# Review of a minibinder against Cryptosporidium Rpb7

The target was the RNA polymerase Rpb7 N-terminal domain protein from Cryptosporidium.

Target sequence: MYQIPWVVKESCVVTNEVAYHLIGKCIRSIGKLGMNKSEENSSSIQETVREMEKLSTEQLQNIRESFINKGEYDNECFELLRVKGTVQLLPNSIGNIEDSIKKYLCCFLFHYIAEFQGVWICFHKISTVNTYGYVPDCEPNGSFLVNIELKALVFKPKIGELLICRISHVSPSHVSGITYGILNVVIPMKSFKGDEYEFQKADSLAYETNTLVNKINKEKNLKVGSIIFVRIKKYNFSDSGDFISSISGQFESLID

Starting binder sequence: GLFAQMQAAVDNNDAEEAVRISAKNAKRLLAIMRKYKKEGSNLSPEQKDQVQIILAFTDLVEDEGLKSDAYKGLSDDQKRDIKAAVEVI

Predicted complex (target, then binder):
């Protein structure tokens, strides 16, 4: 498929509370797609598209649930972009153009988008710009191009910012977690002060899971599921260098 | 005040009142939202609460208000100003 690059017209940082709100709004918008649809389950492609919509909704909910107190704790890592783009639709979309555009856009969510310089989280305020075009070279099936404008919420981790992170793994060498349900974070063990934390391997009597035991206050023990603040120190890029695959961070504090 | 009126319209789910408030205040709302959008995380707790009120209010205007008879009766300039305010976020 030939994809016309997205064009960013404006961008601004938004608060985590605004990001939380916009994610919830997008969940409701995508959820309505299923309400207008009868099951014409005639092909595996249509079934695949429906599964992608369901997975997108589930991931948006997971991301939203990763915000603490509806985004009370803030940073500058969420940006709202006003973008123009072109989508290619099949002729069976004509009765339901807006829904078809939303279904197409779900294919981009949670991926790094080079034009956005970040991970596309959700979309809003889709409108058509210019008249619909019929593109003969693109259409063994009568497909057509639609120019659109929309708002895109983008996660763009910035060095030095403080991220909410849920611990997913504890080992002797490092702690791993997921920031806002979006990107993996790796925290080297030396980030945890040796006079405050000690690694304790899981055993059946004292600790059911690998734990970083706080020597001063056992209520500050860290384990899988603990929610922490992590300061971004470094990006780890994909093998191609095209996008951020994970973040290296420094432990700041326990949340809760 | 303005925020109290907006909150009341949201609480009552009153799209026509939201449009009337918007018609009187669109340029003021636009200016406030542009300022708050630029300042991001530097907002005071009171300003963050105001952003949440505005978000709920603009959702009501966009989702229900633009379809209402109150909106359809507005001048083209008023409609443009309301749409500009809603489009900031």

All structures and binding outcomes described here were predicted by computation, and none was measured in an assay.

## Helix 3 opposite the target's His21

The first candidate carried Q52M in binder helix 3. The starting design had no reliable placement on the target, so no contacts could be assigned to Gln52. Swapping in Q52M was predicted to give a stronger binder, and this candidate became the parent sequence. Met52 lay against the target's Glu17, Val18 and His21, where a flexible, nonpolar side chain probably covered the helix surface better than an amide could.

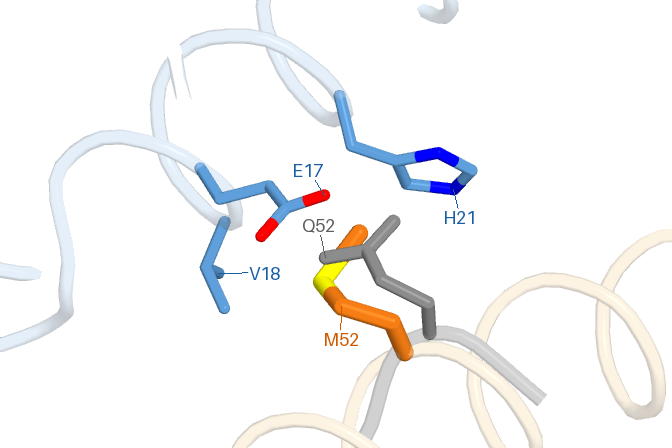
Q52M beside the target's Glu17, Val18 and His21, with the old side chain in gray, the new one in orange and target residues in blue. Throughout, dashed lines are the polar contacts of just the one model drawn; the text goes by what most predictions agree on, which may be fewer bonds.

A56R replaced an alanine one turn further along, which had no persistent contact with the target. The variant was judged likely to bind far more avidly than the parent sequence, and A56R was carried forward. Arg56 only grazed the target's His21, while the backbone of binder Ile89 gained a hydrogen bond to the target's Lys151. The arginine's own contact did not explain so large a gain.

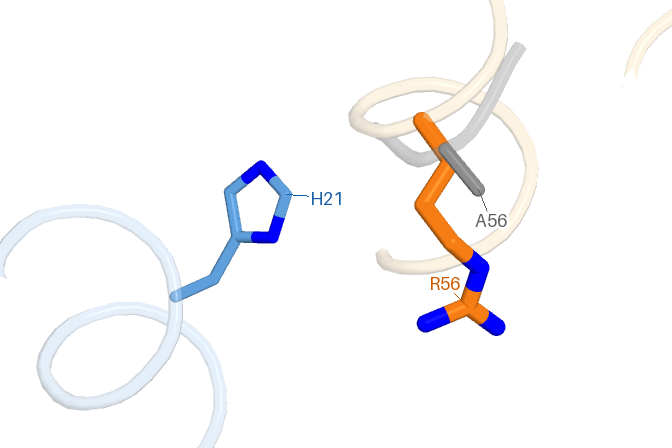
A56R with the target's His21.

The next candidate combined D59Y in helix 3 with E87D in helix 5. Binder Asp59 had hydrogen-bonded to the target's His21 and rested against Lys25 in a salt bridge, and the backbone of binder Glu87 had hydrogen-bonded to the target's Lys151. Carrying both replacements, the binder was severely impaired in predicted binding relative to the parent sequence, and the pair was dropped. It could no longer be placed reliably. Loss of the Asp59 carboxylate was a plausible cause, although this candidate could not separate the two changes.

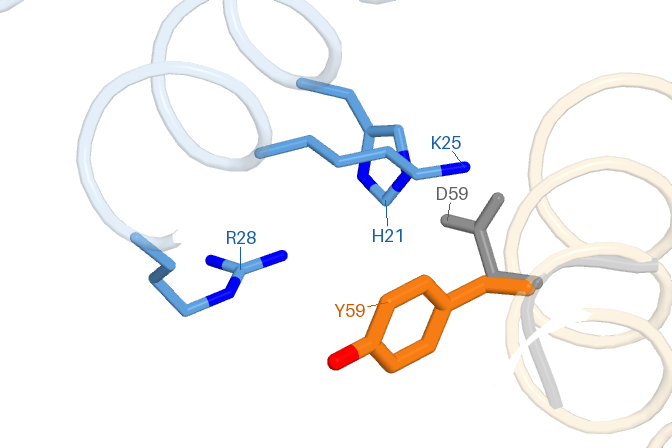
D59Y laid onto the earlier design's pose, with the target's His21, Lys25 and Arg28.

## Helix 2 along the target's strand and loops

G40Y put a large aromatic side chain where binder Gly40 had only brushed the target's Val13. Assessed for binding, the variant was computed to hold the target less strongly than the parent sequence and was set aside. Tyr40 packed against the target's Val13, Val14, Thr15 and Val18, and binder Arg56 gained a salt bridge to the target's Glu17. However, the binder lost the salt bridge from its Lys48 to the target's Asp74, along with the Ile89 backbone bond to Lys151. Making room for the ring may have shifted the binder at the expense of these polar contacts.

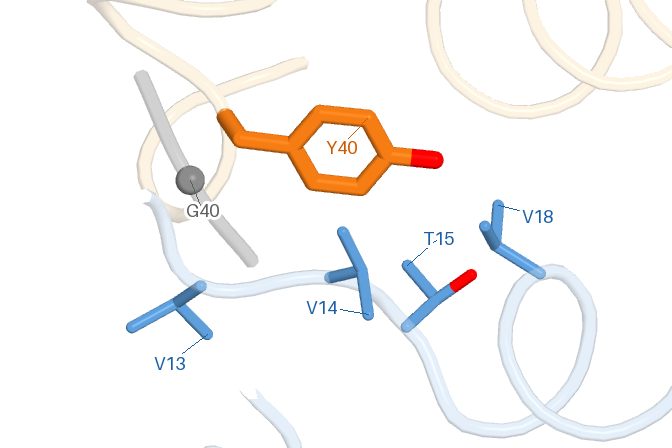
G40Y with the target's Val13, Val14, Thr15 and Val18.

S41K in helix 2 was paired with V88A in helix 5. Ser41 had hydrogen-bonded to the target's Glu76, and Val88 had made marginal contact with the target's Lys151. The predicted effect on binding was detrimental, so the parent sequence stood. Lys41 lay against Glu76 in a salt bridge, and the Ala88 backbone hydrogen-bonded to Lys151. Binder Arg56 also paired with the target's Glu17, and the backbone of binder Val86 bonded to the target's Lys125. These added contacts did not account for the decline, and neither replacement could be blamed alone.

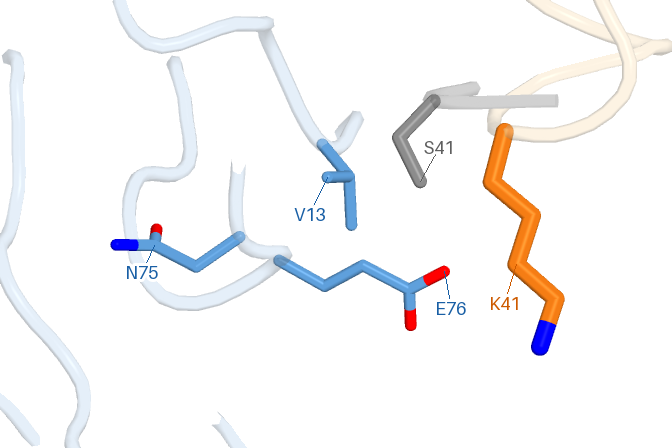
S41K with the target's Val13, Asn75 and Glu76.

K37V replaced a binder lysine that had formed a salt bridge with Glu10 and packed against Cys12, both in a target strand. Against the parent sequence, K37V was predicted to leave a much poorer binder, and it was not kept. Val37 made no lasting target contact, and the Ile89 backbone bond to Lys151 disappeared, although binder Asp59 gained packing against His21. A short, uncharged side chain apparently could neither reach the strand nor complement its glutamate.

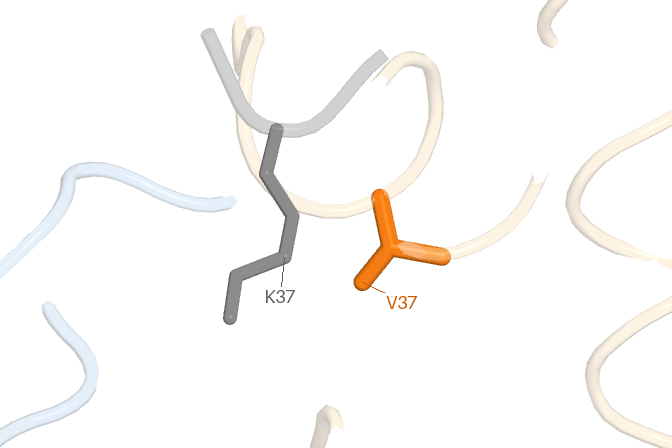
K37V with the old binder laid onto the new pose and no target residue near enough to be drawn.

## Around the target's Lys25, Lys125 and Lys151

E62Q neutralized a helix 3 glutamate that had formed salt bridges with the target's Lys25 and Lys125. Swapping in the glutamine was expected to leave the binder weaker than the parent sequence, so Glu62 stayed. Gln62 made only glancing contact with Lys125. The backbones of binder Val86 and Ile89 gained hydrogen bonds to that lysine, while Ile89 lost its bond to Lys151. Because glutamine is close to glutamate in size, the missing charge was the likely cause.

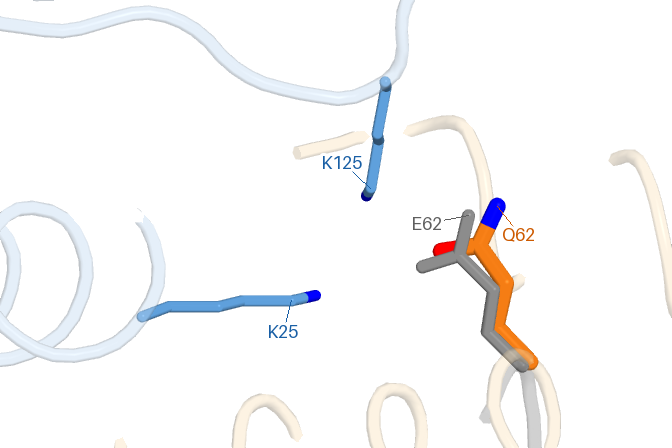
E62Q with the target's Lys25 and Lys125.

Another candidate joined P45E in helix 3 to I89Q at the binder's C-terminus. Pro45 had no regular target contact, whereas Ile89 had made its backbone hydrogen bond to Lys151. The variant was modelled as likely to bind far less avidly than the parent sequence, and neither replacement was retained. Glu45 found no steady partner, and Gln89 only skimmed the target's Leu80, Lys125 and Lys151, though the backbone of binder Val86 gained a bond to Lys125. A polar side chain may have seated the terminus poorly, but an effect of P45E on the helix could not be excluded.

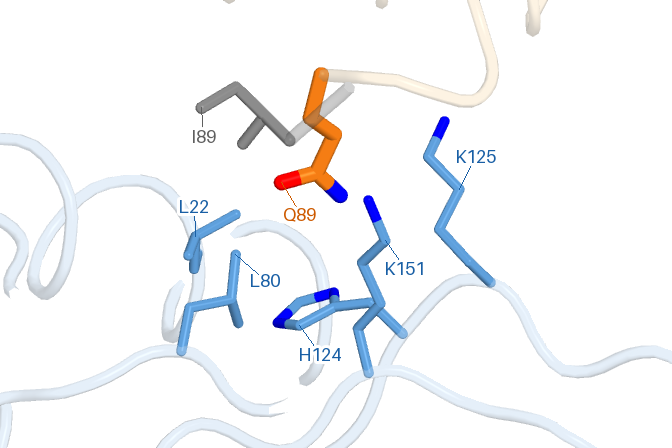
I89Q with the target's Leu22, Leu80, His124, Lys125 and Lys151.

## The middle of helix 3 and the end of helix 2

D59H exchanged the binder aspartate that had engaged the target's His21 and Lys25, this time with no accompanying change. Carrying D59H, the binder was greatly impaired in computed binding compared with the parent sequence, and the replacement was discarded. No dependable bound arrangement emerged. Histidine can form hydrogen bonds but offers no negative charge to Lys25, a shortcoming it shared with tyrosine and a possible reason for both results.

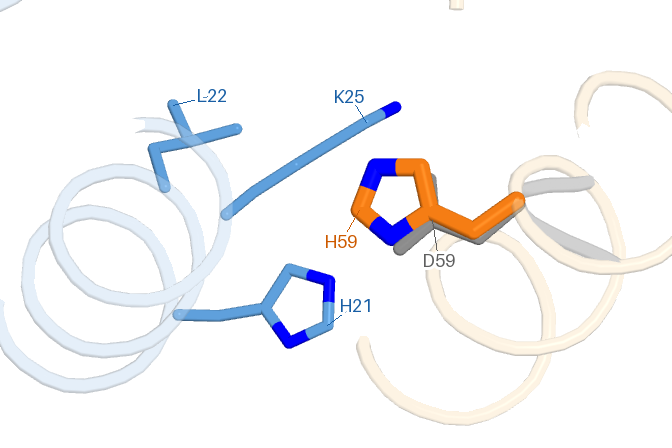
D59H laid onto the earlier design's pose, with the target's His21, Leu22 and Lys25.

L55F enlarged a helix 3 leucine that had nestled against the target's Val18 and His21. When its binding was assessed, the variant was predicted to bind much less strongly than the parent sequence, and Leu55 remained. Its position on the target was too uncertain to assign contacts. Since both residues are hydrophobic, the result suggested that the rigid ring was the wrong size or shape for this spot.

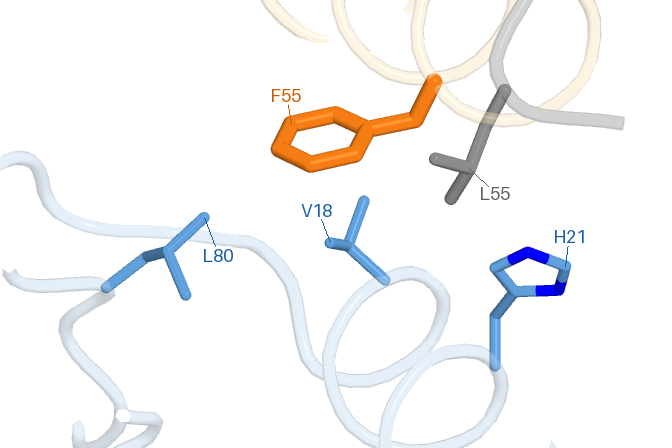
L55F with the target's Val18, His21 and Leu80.

S41E replaced only the helix 2 serine that had hydrogen-bonded to the target's Glu76. Its modelled effect on binding was unfavorable, and the parent sequence was kept. Glu41 sat against Glu76, bringing like charges together, and binder Lys48 lost its salt bridge to the target's Asp74. Repulsion from this acidic loop probably contributed. Charge might not have been the whole explanation, since the candidate containing S41K had also fallen behind.

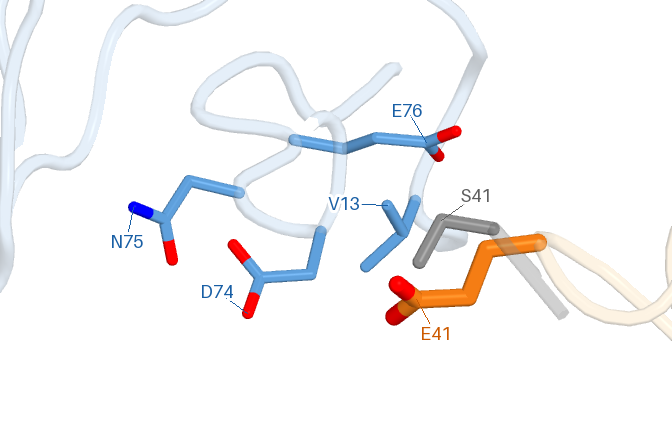
S41E with the target's Val13, Asp74, Asn75 and Glu76.

D59L placed a similarly branched but nonpolar side chain where binder Asp59 had bonded to the target's His21 and Lys25. Against the parent sequence, D59L was predicted to give a far poorer binder, and it was not adopted. Once more, no trustworthy placement was found. Tyrosine, histidine and leucine differ in shape and polarity but all lack a carboxylate, which pointed to that group as the important feature.

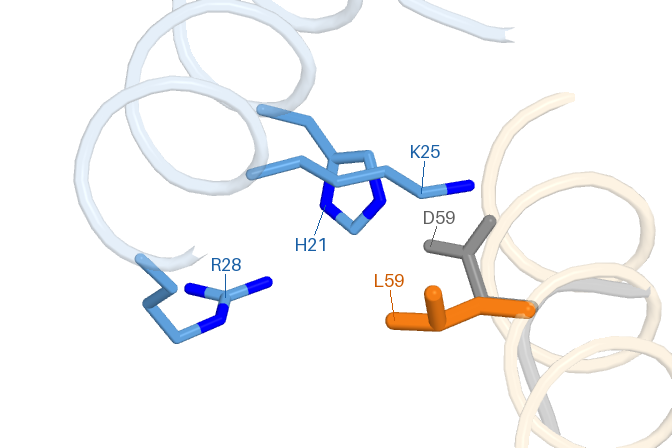
D59L laid onto the earlier design's pose, with the target's His21, Lys25 and Arg28.

## Helices 2 and 3 with the C-terminal segment

S41P was combined with E87D. Binder Ser41 had hydrogen-bonded to the target's Glu76, and the backbone of binder Glu87 to the target's Lys151. Swapping in both was predicted to make a stronger binder, and this candidate became the parent sequence. Pro41 rested on the target's Val13 and Glu76, and Asp87 preserved the backbone bond. Binder Tyr36 gained packing against the target's Val14 and hydrogen bonds to Thr15, including to its backbone.

Compact, uncharged proline may have settled helix 2 in a way that lysine and glutamate could not, but neither replacement was tested alone. The presence of E87D here also suggested that D59Y had driven the loss in their earlier pairing.

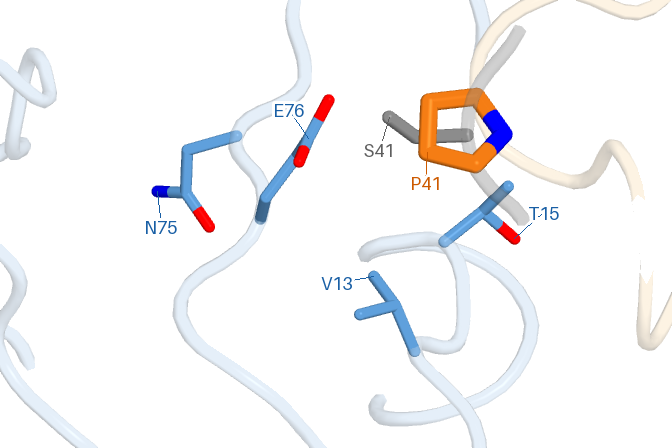
S41P with the target's Val13, Thr15, Asn75 and Glu76.

M52S and I89F were then made together. In the new parent sequence, Met52 had covered the target's Glu17, Val18 and His21. Ile89 had packed against the target's Leu22 and Leu80, with backbone hydrogen bonds to Lys125 and Lys151. The variant was expected to bind far less avidly than the parent sequence and was rejected.

Ser52 hydrogen-bonded to Glu17 but lacked the methionine's packing, while Phe89 lay against Val18 and kept the backbone bond to Lys151. Binder Tyr36 lost its newly gained contacts, and binder Lys37 came close to the like-charged Lys151. Disrupted hydrophobic packing was a likely cause, though the share of each replacement remained unknown.

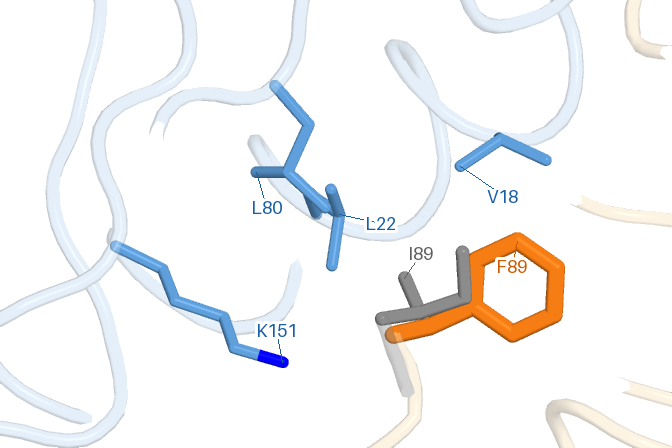
I89F with the target's Val18, Leu22, Leu80 and Lys151.

## The interface as a whole

The best design carried Q52M, A56R, S41P and E87D. It had a confidently modelled interface and was predicted to bind far better than the starting design.

Final binder sequence: GLFAQMQAAVDNNDAEEAVRISAKNAKRLLAIMRKYKKEGPNLSPEQKDQVMIILRFTDLVEDEGLKSDAYKGLSDDQKRDIKAAVDVI

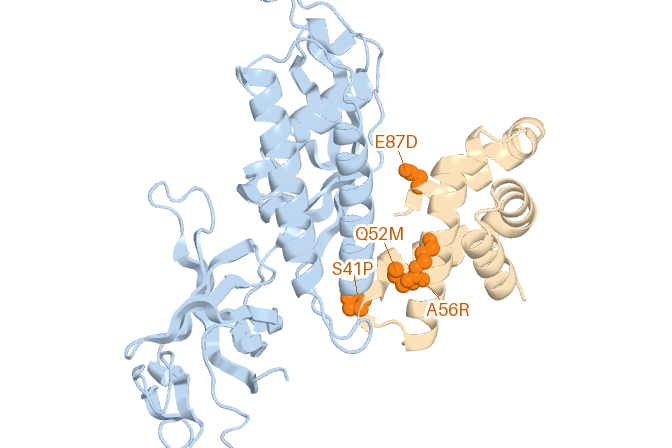
The whole final complex, with the target in pale blue, the binder in pale orange and side chains that differ from the start as orange spheres.

The predictions favored nonpolar binder side chains, Met52 and Leu55, over the target's Val18 and His21, and Ile89 against its Leu22 and Leu80. They also favored complementary charges: binder Asp59 facing Lys25, Glu62 facing Lys25 and Lys125, and Lys37 reaching Glu10. Arginine was much preferred to alanine at position 56 despite little direct contact. The best model also set binder Tyr36 against the target's Thr15, Lys48 against Asp74, and the C-terminal backbone against Lys125 and Lys151, although Tyr36 and Lys48 were never varied.

At the end of helix 2, the predictions favored compact, uncharged residues, namely Gly40 and, in company with Asp87, Pro41. They argued against aromatic bulk at positions 40 and 55, an acid beside the target's Glu76, and removal of the charge at positions 37, 59 or 62.